Shaping a minibinder for a Brassica DCD domain

The surface that the binder covers on this Brassica DCD domain-containing protein is built largely from loops and strands, with a small helical contribution. It mixes aromatic and methionine side chains with polar and charged ones.

The target sequence is: MDFSDGEQTNRASLVARYGNSSVEHHLPGYIFMCNGRTKPDCFRYRVFGIPRGGKGVVERIKPGMKLFLYDFEKRLLYGVYEATVGGKMDIEPDAFDKMYPAQVGFRIVENCYPLPESTFKSAIYENYKGGKFNQELAPHQIEECWDAEAAVRPTISDIIVREDQIFVH

The starting binder, a helical protein of 63 residues, is: SNKIIYLIDQIFFYKNTDTDSEELKELEKELKELLEEAEKNGDDEAIKAYKKSVKIMKDFYGE

The two are predicted to dock like this:
């Protein structure tokens, strides 16, 4: 498959996404989960969150790591985001009705059109066990998800129809 | 309230990460208590939300 070869030789893409920082392009990434009830709080507060037991997970997420958000009800992947506040408890204590206190602050790196699971599944194929997947991404998987997101562009009519969600979600 | 839904999400998180079963047991107990209260009160919206969320999580986790 050409992606693995393109990934190794695509220096222009790496410079565009990371500049000359070799540290950031070697970092793992992470896919956070959401549903229709929790997704608005992600963007209202600029945090992603998981249950209290995920403290160890979020504490491994450092500033500069690339993040994605998966709506498991719609099976859509949103991206691309980047951690701005490293993972810790209660960055925004009121977010998610106080139920997801293990959090990471983020910024929007690229507000891509959301990607169906059928499209991104090949990028993270090794992560699947049955219907679920390991949410930690290797650097090449970040690049493949990012490439897939960037290849799908909203049309002008998509933008108009989604006026309350334009370029933020 | 959204608490039943968040408890379901938390329970599936722990089951899929093989995380400490003690915390999982407490969450399952709390969910059971909230569902019993919802049934007693005739809170059909809470029960419907529970069933929908369980189906979605089972489909996602391949159960």

All structures and outcomes here come from computer prediction, and real binding may differ. Each design modifies the baseline, the best binder so far, and is compared with it. The first baseline is the starting binder, which the model cannot place confidently on the target.

What happens when Phe13Tyr, Tyr14Ser and Phe60Glu are made together? The design ranks lower. Neither version has a reliable placement, so contacts cannot explain the drop, and no single replacement can be blamed. All three are discarded.

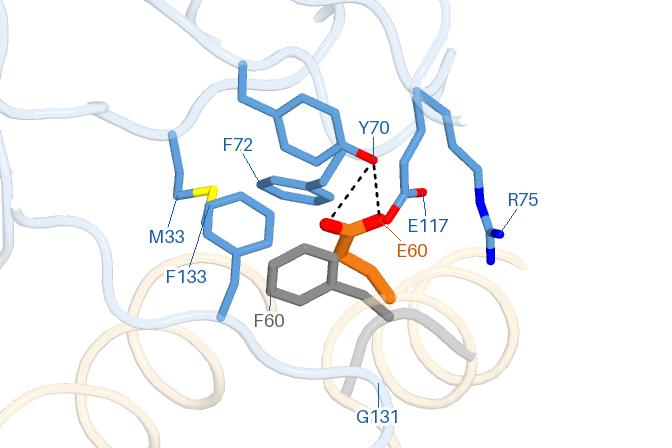
Phe60Glu near target Met33, Tyr70, Phe72 and Phe133, with the old side chain gray, the new one orange and target residues blue. Throughout, dashed lines are the polar contacts of just the one model drawn; the text follows the consensus of the predictions, so the two can differ.

How does the combination of Asp9Asn, Gln10Ser and Lys40Ala fare? Predicted binding is weaker. The replacements remove two charges and shorten a polar side chain, but the binder's position stays uncertain and the cause is unclear. The starting binder remains the baseline.

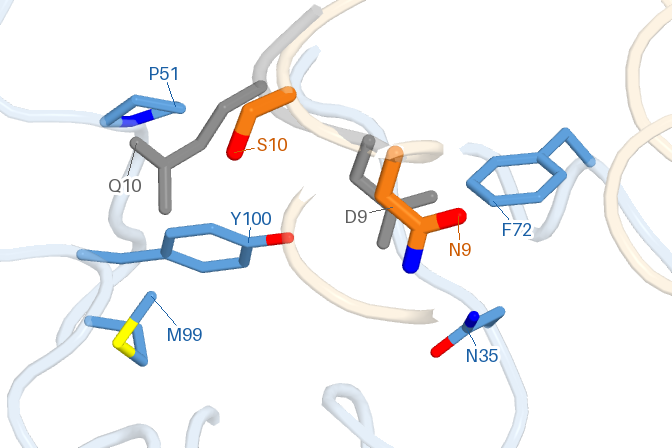
Asp9Asn and Gln10Ser with target Asn35, Pro51, Phe72, Met99 and Tyr100.

What does Tyr61Leu do in the binder's third helix? It is predicted to boost binding. The binder now takes a defined position, with Leu61 resting against target Lys132. A compact, nonpolar side chain may suit the hydrocarbon stem of that lysine better than a bulky ring does. Leu61 joins the baseline.

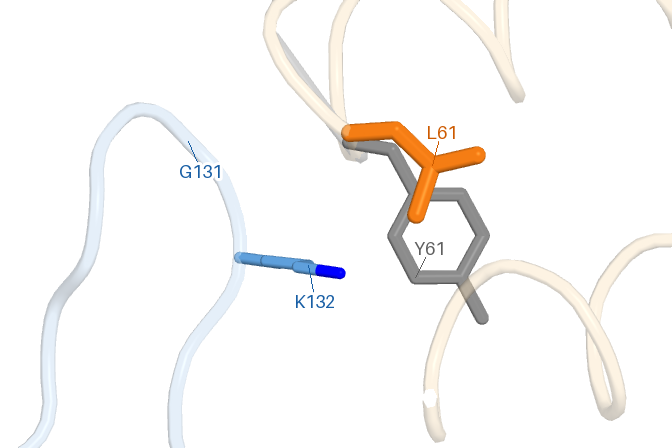
Tyr61Leu beside target Gly131 and Lys132.

What follows from Asp9Met in the first helix? Computed binding goes down. Asp9 forms a hydrogen bond to target Asn35, and with methionine the whole placement becomes uncertain. This suggests that a short polar group helps locate the helix, so Asp9 stays.

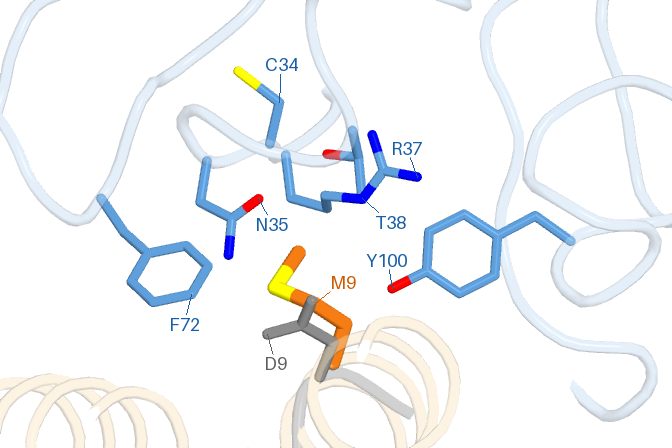
Asp9Met among target Asn35, Arg37, Thr38, Phe72 and Tyr100.

How does Leu61Ile compare? Predicted binding is about the same. Isoleucine only grazes target Gly131 and Lys132, whereas leucine lies against Lys132. The position seems to accept either aliphatic shape, and the baseline keeps leucine.

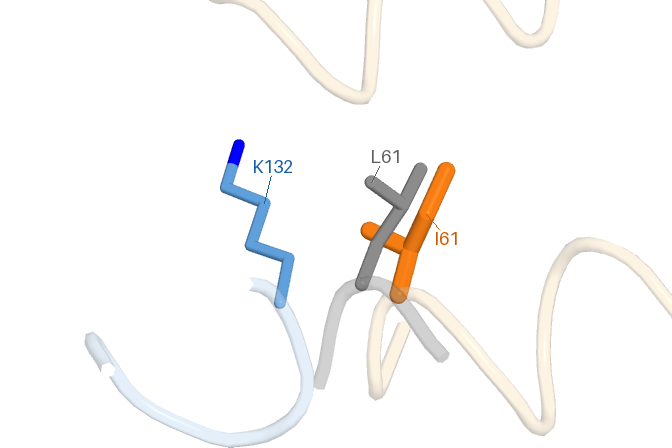
Leu61Ile next to target Lys132.

What is the effect of Glu23Phe in the second helix? It is expected to reduce affinity, and the model loses confidence in the placement. Glu23 makes only glancing contact with target Arg52 and Gly53, too little to explain the result. It is retained.

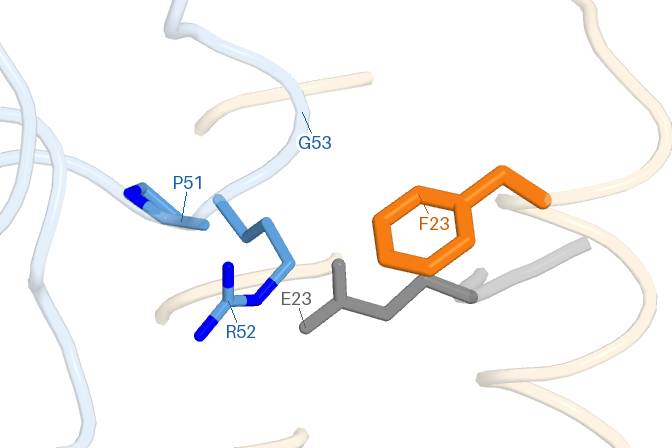
Glu23Phe near target Pro51, Arg52 and Gly53.

What about Leu61Lys? This design ranks lower. Leucine's contact with target Lys132 gives way to an unsettled complex. A positive charge beside another lysine is plausibly unfavorable, which fits the acceptance of uncharged leucine and isoleucine here. Leu61 remains.

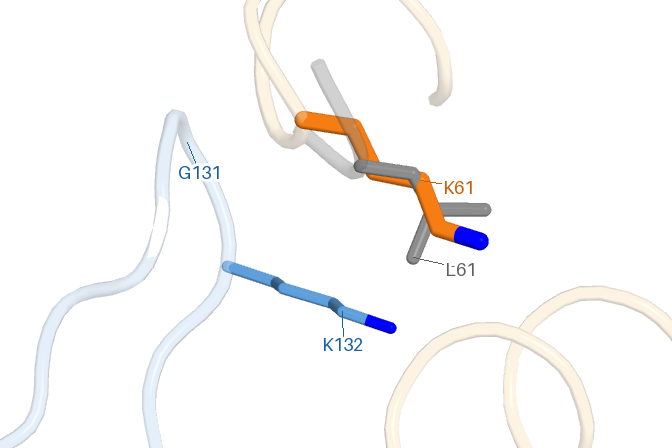
Leu61Lys with target Gly131 and Lys132.

What does Tyr14Phe change? It is predicted to diminish binding. Both rings lie against target Pro51 and Gly53, but phenylalanine lacks the hydroxyl that hydrogen-bonds to the Gly53 backbone. Binder Phe13 also loses contact with Gly53. A looser hold on this loop may account for the drop, and Tyr14 is kept.

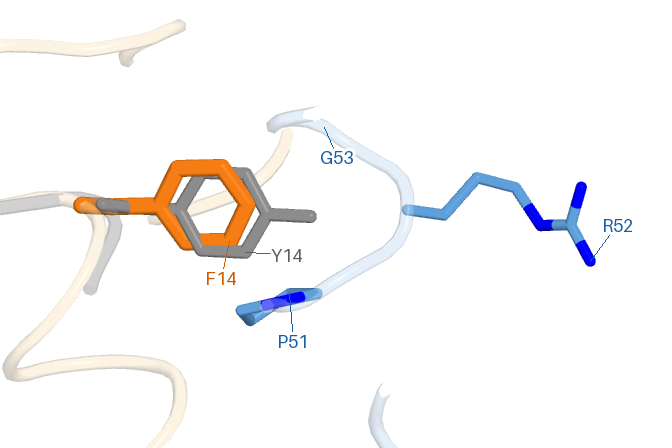
Tyr14Phe against target Pro51, Arg52 and Gly53.

How does the first helix respond to Tyr6Lys? Computed binding goes up. Tyrosine touches target Arg37 and Met99 and hydrogen-bonds to Asp97. Lysine keeps the Met99 contact, leaves Arg37 and forms a salt bridge with Asp97. A flexible chain may fit here more easily than a ring, though the contacts alone cannot assign the gain. Lys6 is carried forward.

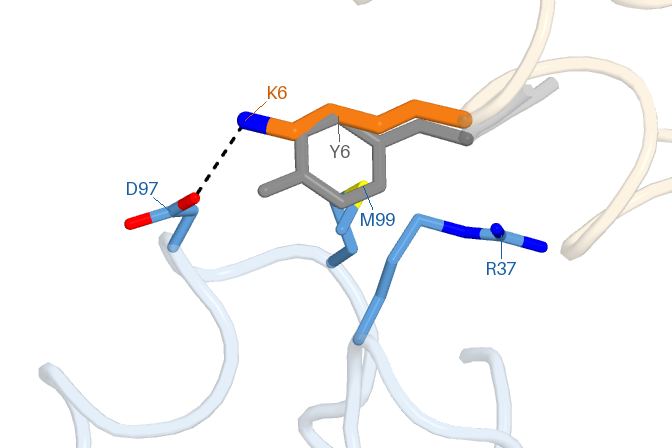
Tyr6Lys with target Arg37, Asp97 and Met99.

What happens when Lys6Glu reverses that charge? Predicted binding hardly changes. Glutamate still lies against target Met99, but puts a negative charge near Asp97 in place of the salt bridge. That bridge therefore seems to matter little, and the advantage over tyrosine more likely reflects shape or flexibility. The baseline keeps Lys6.

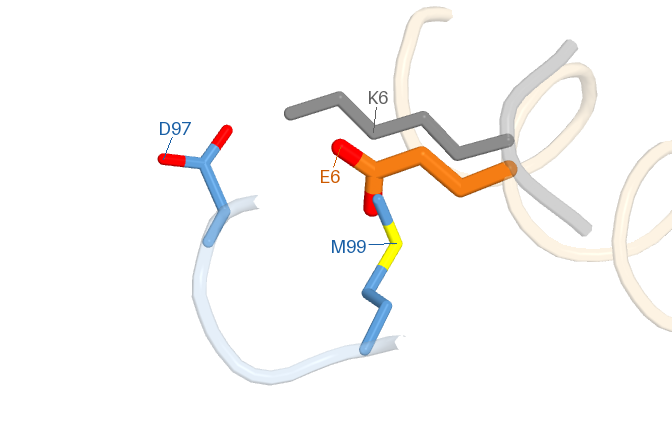
Lys6Glu beside target Asp97 and Met99.

Where does Phe60His leave the design? It ranks about level with the baseline. Phenylalanine contacts target Met33, Tyr70, Phe72, Lys132 and Phe133. Histidine retains Phe72 and Lys132, and its backbone forms a hydrogen bond with that of Lys132. This bond may offset the reduced packing. Phe60 stays in place.

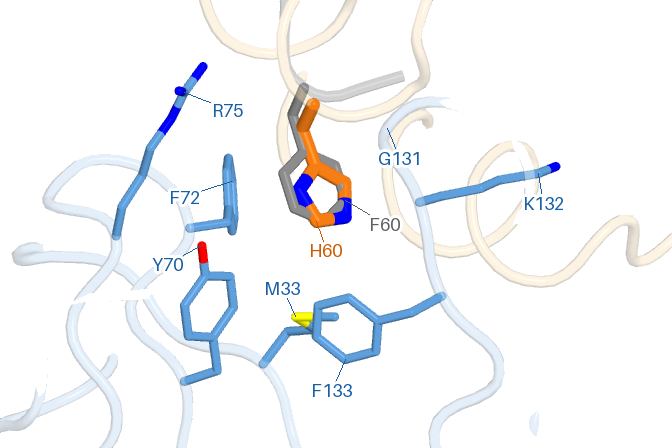
Phe60His among target Met33, Tyr70, Phe72, Lys132 and Phe133.

What comes of Ser53Glu in the third helix? It is expected to enhance affinity. Serine has no lasting contact with the target, while the longer glutamate forms a salt bridge with Arg37, though it also approaches the negative Glu73. Elsewhere, binder Asp9 is no longer close to Glu73, and Gln10 loses contact with target Tyr100. The new charge pair probably outweighs the costs, and Glu53 enters the baseline.

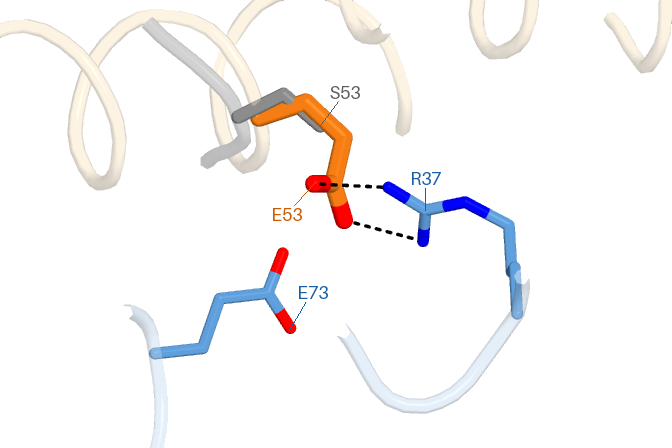
Ser53Glu with target Arg37 and Glu73.

And Asp44Thr, in the same helix? Computed binding is essentially unchanged. Neither side chain makes a persistent contact with the target, so the interface has little reason to respond. The replacement is not adopted.

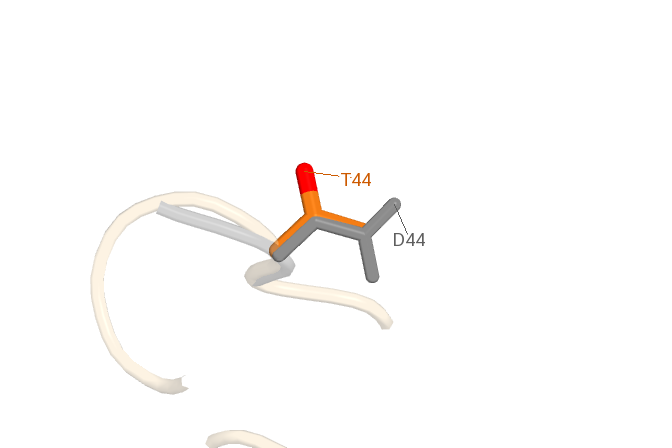
Asp44Thr, with the old binder laid onto the new pose and no target residue close enough to draw.

What is the result of Phe12Leu? Predicted binding is much weaker. Phenylalanine rests on target Met33 and Phe72, while leucine reaches only Phe72. Binder Phe60 gains contact with Met33 and Asn16 with Lys132, but Phe13 loses target Gly53 and Ile56 loses Glu73. The broad ring appears to fill this nonpolar patch and steady its neighbors, so Phe12 is retained.

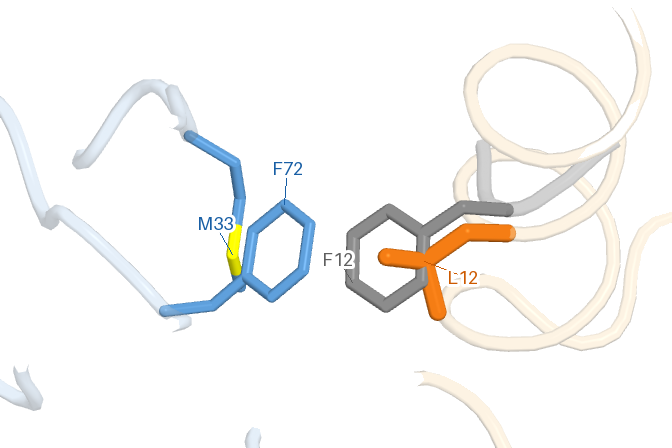
Phe12Leu against target Met33 and Phe72.

How does Gln10Ser behave on its own? The design ranks lower. Glutamine lies against target Pro51 and Met99, whereas serine merely brushes these and Tyr100. Serine is probably too short to fill the space, and Gln10 stays.

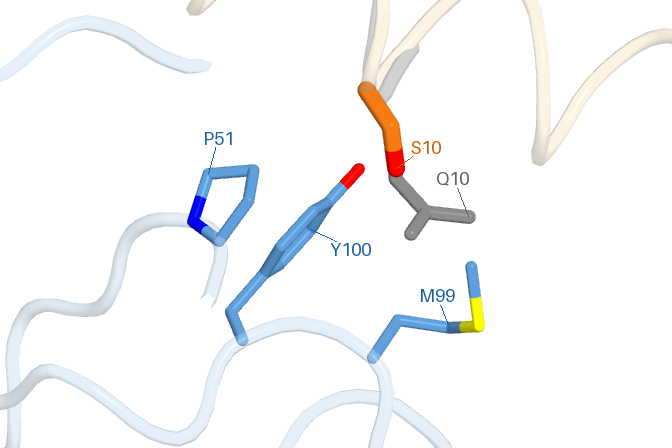
Gln10Ser near target Pro51, Met99 and Tyr100.

What do Asp9Gly, Gln10Ala and Thr17Asn do together? Computed binding goes down. Gly9 gives up the hydrogen bond to target Asn35 and the salt bridge that Asp9 makes with Arg37 in this baseline. Ala10 keeps Pro51, trades Met99 for Tyr100 and hydrogen-bonds to Tyr100 through its backbone. Asn17 bonds to Gln135, which threonine only skims.

Other contacts along the first helix shift as well, with gains around target Asn35, Arg37 and Thr38 and losses at Met99, Gly53 and Lys132. Losing Asp9 is a plausible cause, given the Asp9Met result, but these replacements cannot be separated. None is kept.

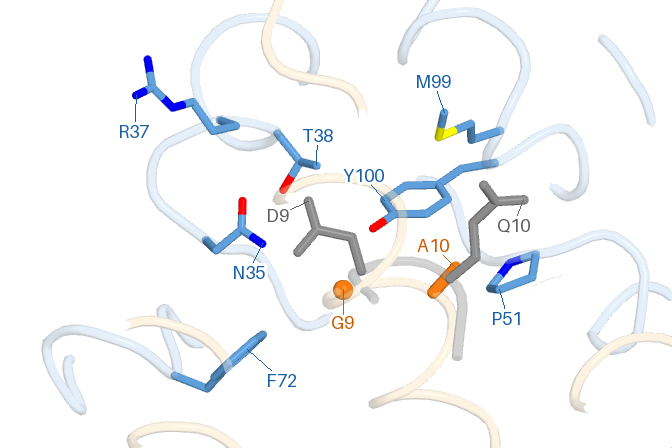
Gln10Ala and Asp9Gly with target Asn35, Arg37, Pro51, Met99 and Tyr100.

What does Phe13Glu bring? It is predicted to diminish binding sharply. Phenylalanine covers target Ile50, Pro51, Gly53 and Gly54, while glutamate holds no stable contact. This stretch offers nonpolar surface and exposed backbone, which likely suit a flat ring far better than a carboxylate. Phe13 remains.

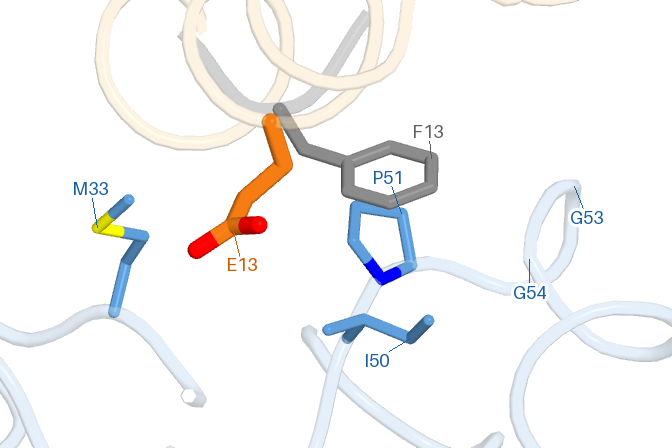
Phe13Glu with target Met33, Ile50, Pro51, Gly53 and Gly54.

How do Tyr14Trp, Thr17Asn and Phe60Tyr perform as a set? Predicted binding is stronger, and all three are adopted. Trp14 spans target Pro51, Arg52 and Gly53 without tyrosine's hydrogen bond, so that bond is not indispensable. Asn17 settles against Ile50, replacing threonine's faint contact with Gln135. In this baseline Phe60 touches target Tyr70, Phe72 and Lys132. Tyr60 instead meets Met33, Gly131, Lys132 and Phe133, making a backbone-to-backbone hydrogen bond with Lys132 and another bond to the Phe133 backbone.

Meanwhile, binder Phe13 exchanges Ile50 for Met33 and Cys34, Lys6 leaves Met99, Gln10 leaves Pro51, and Asp9 comes close to Glu73 again. Broader ring contacts and bonds to the target backbone may explain the gain, but no replacement can be credited individually.

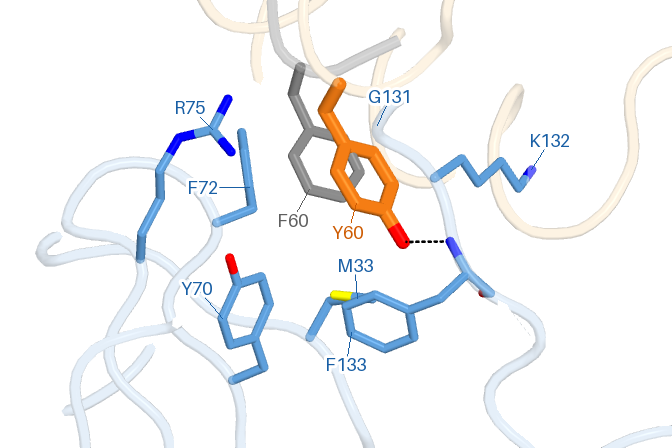
Phe60Tyr among target Met33, Tyr70, Phe72, Gly131, Lys132 and Phe133.

This last design is the best overall, ranking far above the start with a confidently predicted interface. It carries Tyr6Lys, Tyr14Trp, Thr17Asn, Ser53Glu, Phe60Tyr and Tyr61Leu.

Its sequence is: SNKIIKLIDQIFFWKNNDTDSEELKELEKELKELLEEAEKNGDDEAIKAYKKEVKIMKDYLGE

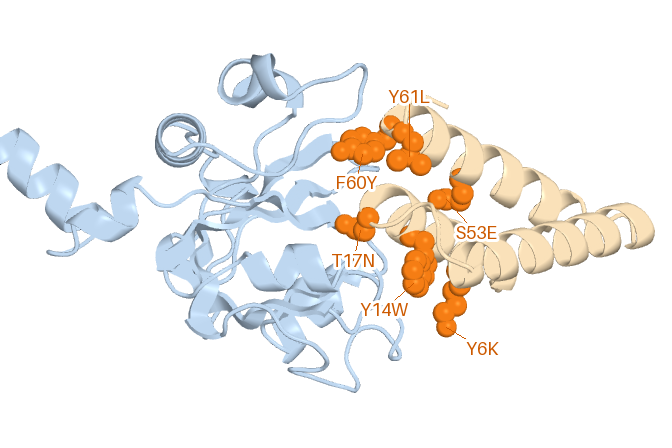
The final complex, with the target pale blue, the binder pale orange and side chains that differ from the start shown as orange spheres.

Above all, the predictions favor an aromatic center on the binder's first helix. Phe12 covers target Met33 and Phe72, and Phe13 sits among Met33, Cys34, Thr38, Pro51, Phe72 and Tyr100. Beside them, position 14 seems to prefer tyrosine or tryptophan against the Pro51 to Gly53 loop. On the third helix, Ile56 meets target Phe72 and Glu73, and position 60 accepts several rings near Lys132. Position 61 favors leucine or isoleucine, although it makes no clear contact in the final model.

Around this center, the predictions favor acidic side chains at binder positions 9 and 53, facing target Arg37, with Asp9 also bonding to Asn35. Position 10 does better with glutamine's reach toward Met99, and position 6 takes a flexible side chain of either charge. Binder Asn16 adds hydrogen bonds to Lys132 and Gln135, though it was never varied. The computed results argue against shrinking Phe12 or Gln10, putting an acid at 13, a lysine at 61, or a nonpolar replacement for Asp9 or Glu23, and removing the hydroxyl from a tyrosine at 14.